# Side-chain choices in a minibinder for an acyl carrier protein

The target is an acyl carrier protein from Actinomycetes, a member of the family that carries growing acyl chains during fatty acid and polyketide synthesis.

Target sequence: MAENMSKDEIIRTVTELVAAEFGRPAEELTPDTDLSSVEGADSVKVLRSVARIERTFDIELEDDQVFGFKTINHVADAVAALIAERS

The starting design is a helical minibinder of 93 residues: SLEKYLRLRRKLRAILEMLKIIADAVPMPRVKEILSRVYDELLSMFDAGRGLREIAEVFLEEYKRYEEEFRRDPLFDVIDRARRRFERIAREA

In silico complex, binder last:
């Protein structure tokens, strides 16, 4: 399995999962988009996105990290760090 | 150790913040009532300095008691995530 995913692959996957949960086309989100500015954004959609991301990457994000996520880049950085730690 | 305790206490505070968000968001009135009451109890224990494992186990006992109600709520996925986070505290504390 692709345990050494590139940062770009992680960004693409996270973007798709977040966009799906927010009900927005993935093309409207960039890695630097402030997630709080996206139409329909709320804390529970962030939590649901995190739950799906955790299942997809088989990781556990810390809850204080989750509250600090402002952009897809922030999420992807956290995911990449956890993937690197599990080997 | 003191460092482990402070780290786990910080994690538990974050889990309680997540639980509040969930309790406010759940659409089923019965689930909202249960989660809000449990949140208030756990926050009171936390502020009083009760044991971290003790606090987590109170949530886990309430979860077990009301699991059927929780499973019917559209936000069960995040309720269940909260359970997994409390289980981690209980195991590590």
């Amino acid at each position: 399995m692709a345990e050494n995913m590139s940062k770009d692959e992680i960004i693409r996957t996270v973007t798709e999962l977040v966009a799906a949960e927010f009900g927005r086309p993935a093309e409207e989100l960039t890695p630097d988009t402030d997630l709080s500015s996206v139409e329909g954004a709320d804390s529970v959609k962030v939590l649901r996105s995190v739950a799906r991301i955790e299942r997809t990457f088989d990781i556990e994000l810390e809850d204080d990290q989750v509250f600090g996520f402002k952009t897809i880049n922030h999420v992807a950085d956290a995911v990449a760090a956890l993937i690197a730690e599990r080997s | 150790s003191l460092e482990k305790y402070l780290r786990l206490r910080r994690k538990l505070r974050a889990i309680l913040e997540m639980l509040k968000i969930i309790a406010d968001a759940v659409p089923m009135p019965r689930v909202k009532e249960i989660l809000s009451r449990v949140y208030d109890e756990l926050l009171s224990m936390f502020d009083a300095g009760r044991g971290l494992r003790e606090i987590a186990e109170v949530f886990l006992e309430e979860y077990k008691r009301y699991e059927e109600e929780f499973r019917r709520d559209p936000l069960f996925d995040v309720i269940d995530r909260a359970r997994r986070r409390f289980e981690r505290i209980a195991r590590e504390a």

The site on the target spans two stretches. One is helical and includes S43, V44, L47, R48, V50, A51 and E54. The other runs from the loop residues E60, L61 and E62 into the helical residues D63, D64, V66 and F67. The binder meets this mixture of hydrophobic and largely acidic surface with helix 1, helix 4 and the loop before helix 4.

All structures and effects described here come from computation, not from experiment. Each candidate carries a mutation made on the best design so far, called the reference, and is compared with it.

## R85G

In this binder, R85G is predicted to boost binding. In the starting design, R85 on helix 4 forms salt bridges with target E60, E62 and D63 and packs against D63. Glycine keeps only a glancing contact with D63, but helix 1 engages more fully: binder R10 pairs with target D64, while binder K11 and I15 settle against D64 and D63, respectively.

Arginine looks well suited to an acidic patch, yet removing it may let the rest of the binder sit better. R85G is carried forward in the new reference.

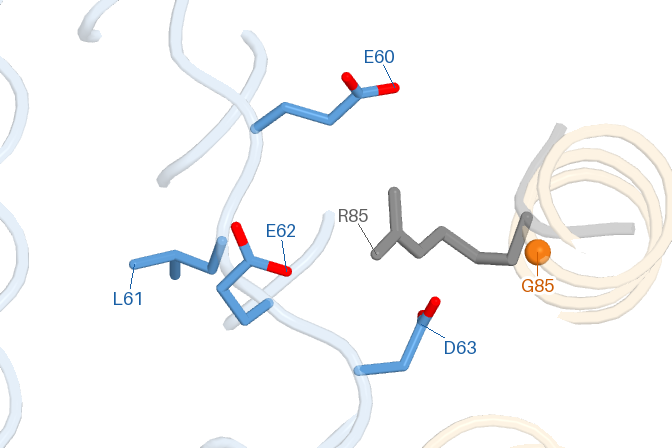
R85G is shown with target E60, L61, E62 and D63, with the old side chain in gray, the new one in orange and target residues in blue. Dashes in these pictures mark polar contacts in a single prediction; the text counts only contacts that most of the models share.

## A14G

Grafting A14G onto the reference greatly loosens its predicted grip on the target. The methyl group of A14, on helix 1, rests against target D63, D64 and F67, whereas glycine only grazes D63 and F67. Along the same helix, K11, I15 and I21 lose their packing against target D64, D63 and V44, respectively.

Alanine probably fills a small space that sets the position of the helix, and it also favors helical structure more than glycine does. The reference keeps A14.

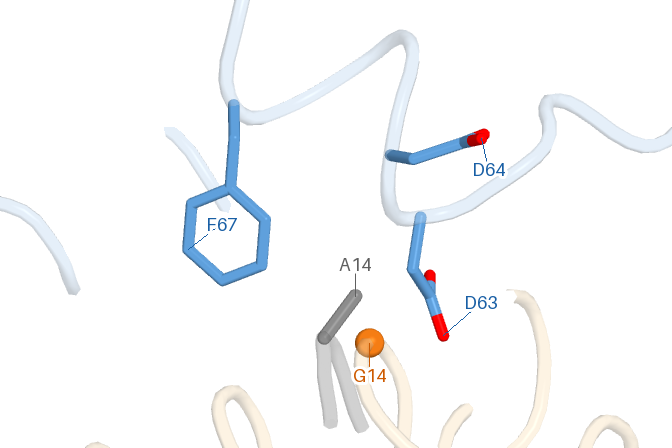
A14G is shown with target D63, D64 and F67.

## G85L

The G85L variant is expected to bind the target far worse. Leucine restores packing between this helix 4 position and target D63, but places a hydrophobic group against a carboxylate. Binder R10 and K11 lose their contacts with target D64, and binder R88 trades a salt bridge with D63 for one with E62.

Leucine thus undoes part of what accompanied R85G, suggesting that crowding D63 from this position is costly. G85 stays.

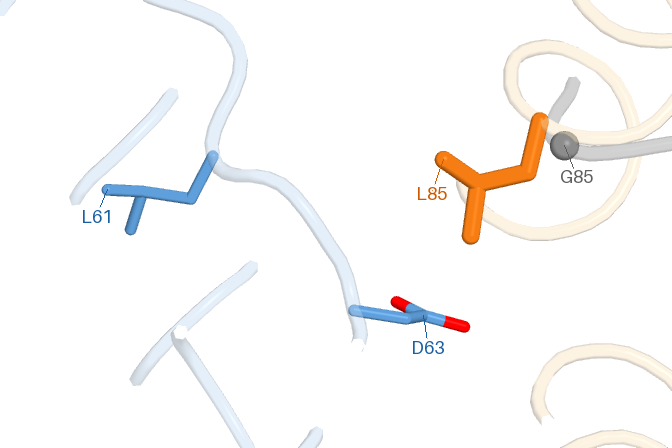
G85L is shown with target L61 and D63.

## G85H

Per the model, G85H probably does not alter affinity for the target. Histidine brushes target E54, L61, E62 and D63 without pressing on any of them. Elsewhere, gains and losses are mixed: binder I22 and R81 reach target L47, for example, while binder I15 leaves D63.

Size alone therefore cannot explain position 85. Arginine and leucine both pack against D63, while the better-performing glycine and histidine hardly touch it, so a light contact may be what matters. With no clear gain, the reference retains glycine.

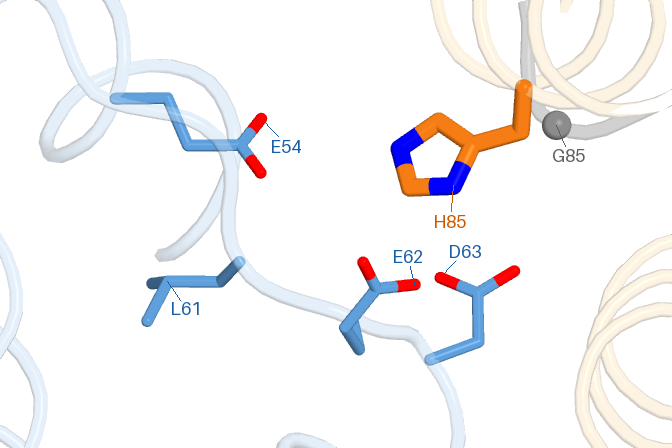
G85H is shown with target E54, L61, E62 and D63.

## I15N

The modeled complex suggests that I15N, versus the reference, tightens binding to the target. I15 on helix 1 lies against target D63, which asparagine only skims. Binder K11 shifts its packing from target D64 to E62, and binder R81 gains packing against V50 and A51, although binder I21 loses S43 and V44.

A polar amide is plausibly a better neighbor for the charged D63 than a branched hydrocarbon, though the surrounding shifts may also contribute. The reference becomes R85G+I15N.

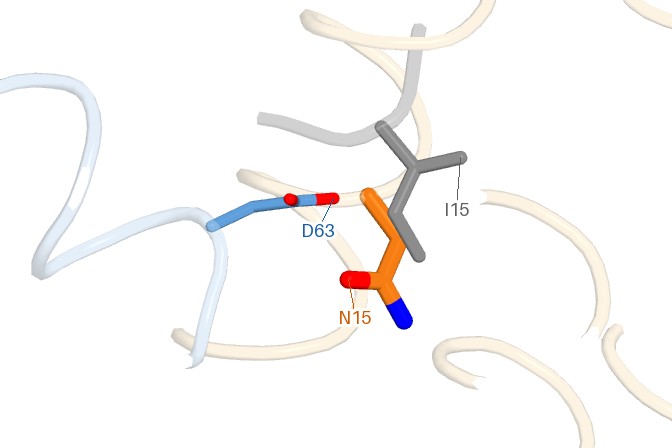
I15N is shown with target D63.

## V78W

The V78W mutation compromises predicted affinity for the target. On helix 4, both valine and tryptophan contact target L47 and R48, so the large ring adds no new packing partner. Helix 1 gains contacts, including a hydrogen bond from N15 to target D63. Nearer the mutation, however, binder D77 loses its salt bridge with target R48, and binder L75 and R81 lose V44 and V50, respectively.

The extra bulk appears to displace useful neighbors. V78 is retained.

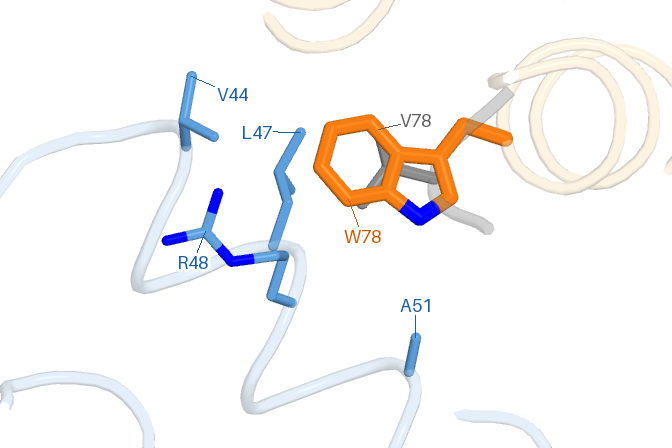
V78W is shown with target V44, L47, R48 and A51.

## M18S

In this binder, M18S is computed to boost binding. M18 on helix 1 stretches across target L47, D63, V66 and F67. Serine gives up that packing and donates a hydrogen bond to D63. Binder I21 now gains contact with target S43, V44 and L47, while binder L75 loses V44.

A side chain with many neighbors can still be too large for its place, and shortening this one may allow I21 to settle against the target. The reference becomes R85G+I15N+M18S.

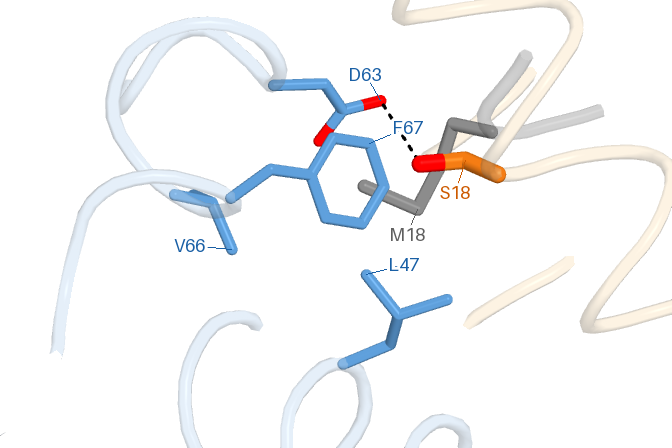
M18S is shown with target L47, D63, V66 and F67.

## I22K

Adding I22K to the reference sharply loosens its modeled grip on the target. I22 on helix 1 makes hydrophobic contact with target L47, while lysine scarcely reaches L47 or D63. Binder I21 also loses target V44, and binder R88 no longer packs against E60. New contacts from binder K11 and S18 do not make up the difference.

The likely cost is a charge placed beside hydrophobic L47, with no salt bridge of its own to repay the loss of water. I22 stays.

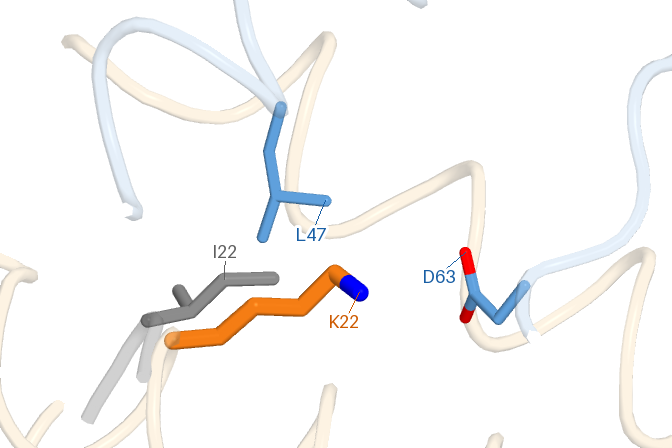
I22K is shown with target L47 and D63.

## E17M

The E17M variant is predicted to bind the target about as well as the reference. E17 on helix 1 leans on target F67, and methionine does the same, with no changes elsewhere. The methylene groups of glutamate may already supply what the aromatic ring needs. The mutation is not adopted.

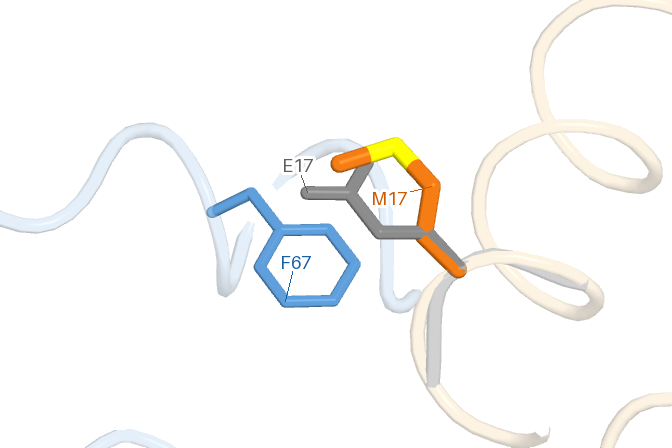
E17M is shown with target F67.

## E17L

According to the model, E17L probably leaves affinity for the target unaltered. Leucine preserves the contact that glutamate makes with target F67 and adds no other. A branched hydrophobic side chain seems to offer no more here than a flexible one, and E17 remains.

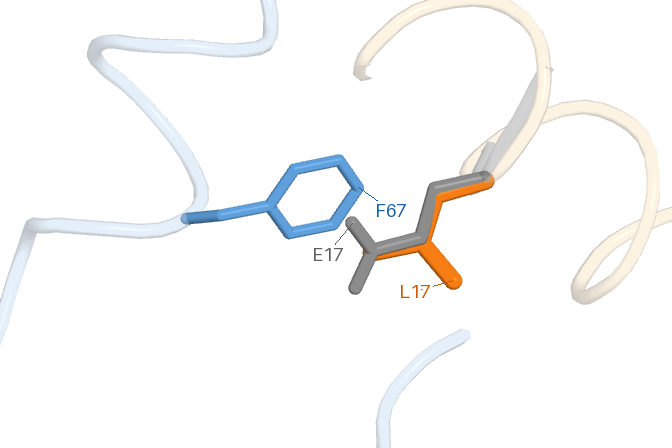
E17L is shown with target F67.

## I21V

The modeled complex suggests that I21V does not appreciably change binding relative to the reference. At this helix 1 position, valine keeps the contacts of isoleucine with target S43, V44 and L47 but no longer reaches F67. Binder S18 picks up contact with F67, which may offset the loss. The reference keeps I21.

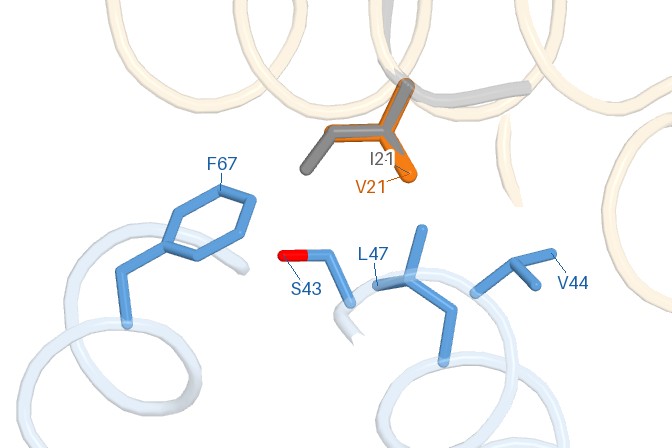
I21V is shown with target S43, V44, L47 and F67.

## L75Y

The L75Y mutation is expected to spare affinity for the target. L75, in the loop before helix 4, rests on target R48. Tyrosine keeps that contact and extends to V44, and the backbone of binder P74 gains a hydrogen bond to R48. The contacts do not explain why these additions bring no clear benefit. L75 is retained.

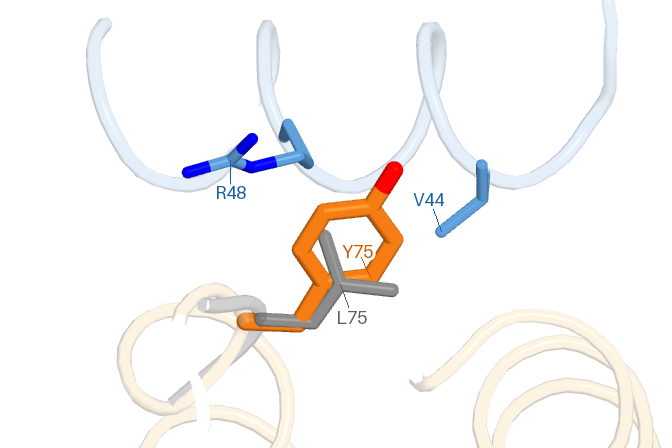
L75Y is shown with target V44 and R48.

## E17K

In this binder, E17K leaves predicted binding about the same. Lysine lies against target F67 as glutamate does. Acidic, basic and hydrophobic residues perform alike at position 17, which suggests that the contact relies on the carbon chain they share. The reference is unchanged.

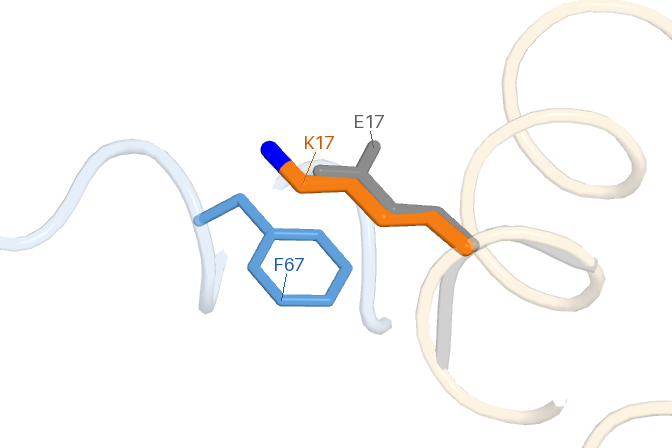
E17K is shown with target F67.

## R81F

Grafting R81F onto the reference is predicted to loosen its grip on the target severely. R81 on helix 4 packs against target V50, A51 and E54, forms salt bridges with E54 and D63, and donates a hydrogen bond to the backbone of L61. Phenylalanine packs against V50, E54 and D63 but cannot reproduce the polar interactions.

A new salt bridge between binder R88 and target D63 does not rescue the candidate. The charge and hydrogen bonding of the guanidinium group probably make this position an anchor, and R81 stays.

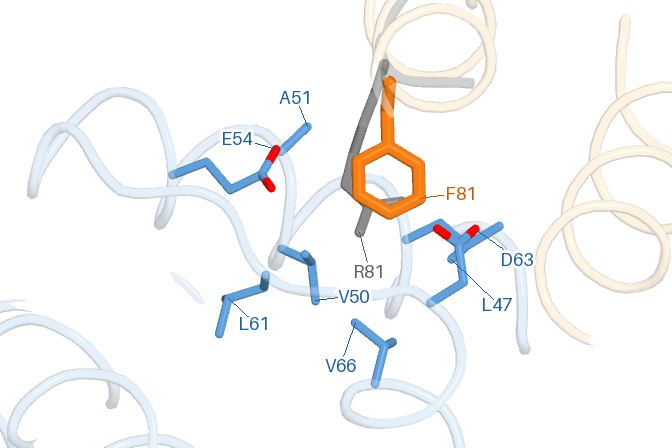
R81F is shown with target L47, V50, A51, E54, L61, D63 and V66.

## R53K

The R53K variant is computed to bind the target much as the reference does. Binder position 53 lies on helix 3, where neither arginine nor lysine makes a lasting contact with the target. A neutral result is consistent with a charge-preserving change outside the interface. It is not carried forward.

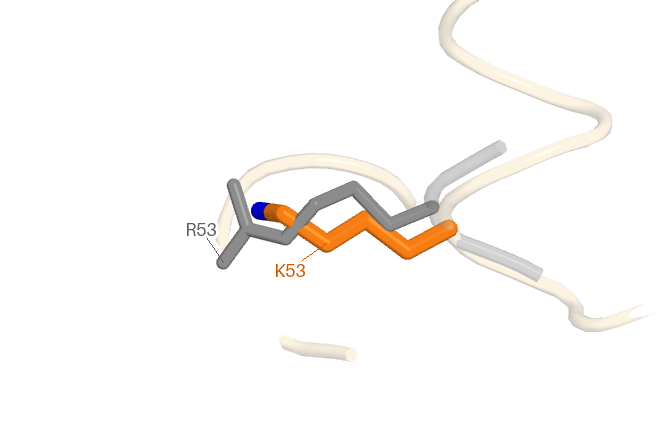
R53K is shown with no target residue close enough to be drawn.

## S18A

Per the model, S18A probably does not alter affinity for the target. On helix 1, alanine gives up the hydrogen bond that serine makes to target D63 and instead rests against L47 and F67. Binder N15 gains a hydrogen bond to D63, which may compensate.

Serine and alanine perform alike, suggesting that small size matters more than the hydroxyl group at position 18. The reference keeps S18.

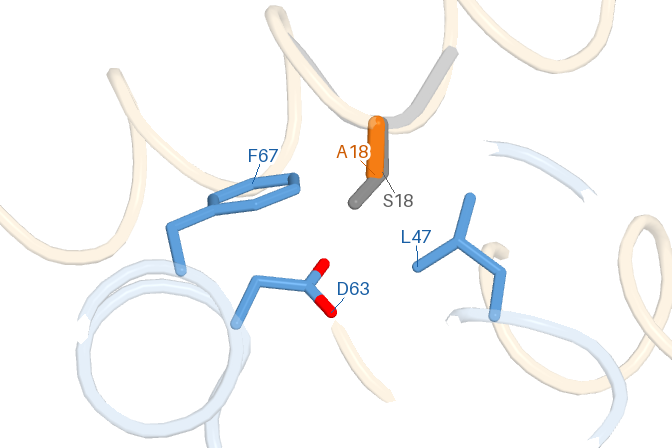
S18A is shown with target L47, D63 and F67.

## P74M

The modeled complex suggests that P74M, versus the reference, leaves binding to the target about the same. Proline in this binder loop only grazes target R48, and methionine does no more despite its length. The position appears too peripheral for the exchange to matter, and P74 remains.

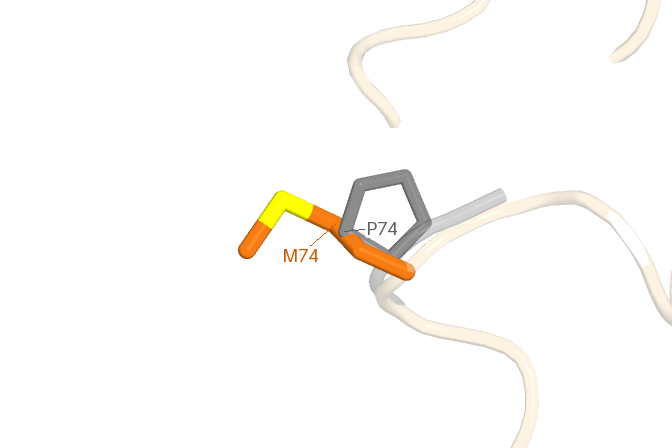
P74M is shown alone, as no target residue is near enough to be drawn.

## R85G+I15N+M18S

The best design combines R85G, I15N and M18S. It is predicted to bind far better than the starting design, and its interface is modeled with confidence.

Final sequence: SLEKYLRLRRKLRANLESLKIIADAVPMPRVKEILSRVYDELLSMFDAGRGLREIAEVFLEEYKRYEEEFRRDPLFDVIDRARRGFERIAREA

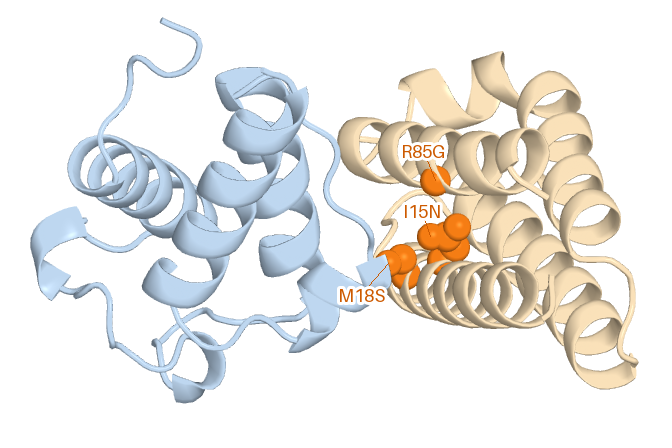
The final complex is shown with the target in pale blue, the binder in pale orange and the side chains that differ from the start as orange spheres.

The predictions favor a binder that covers the target's hydrophobic V44, L47 and F67 with modestly sized nonpolar side chains. These are alanine at binder position 14, isoleucine or valine at 21, isoleucine at 22 and valine at 78. On the acidic side they favor arginine at 81, reaching target E54, D63 and the L61 backbone. Binder R10, K11, D77, R84 and R88 add salt bridges in the final model, although no candidate tests them directly.

Near target D63, the predictions favor a light touch: asparagine over isoleucine at binder position 15, serine or alanine over methionine at 18, and glycine or histidine at 85. Positions 17, 53, 74 and 75 tolerate the mutations tried without clear gain. The changes to avoid, by these predictions, are removing the methyl group at 14, placing lysine at 22, enlarging 78 to tryptophan, trading the polar network of 81 for an aromatic ring, and pressing a side chain against D63 from 85.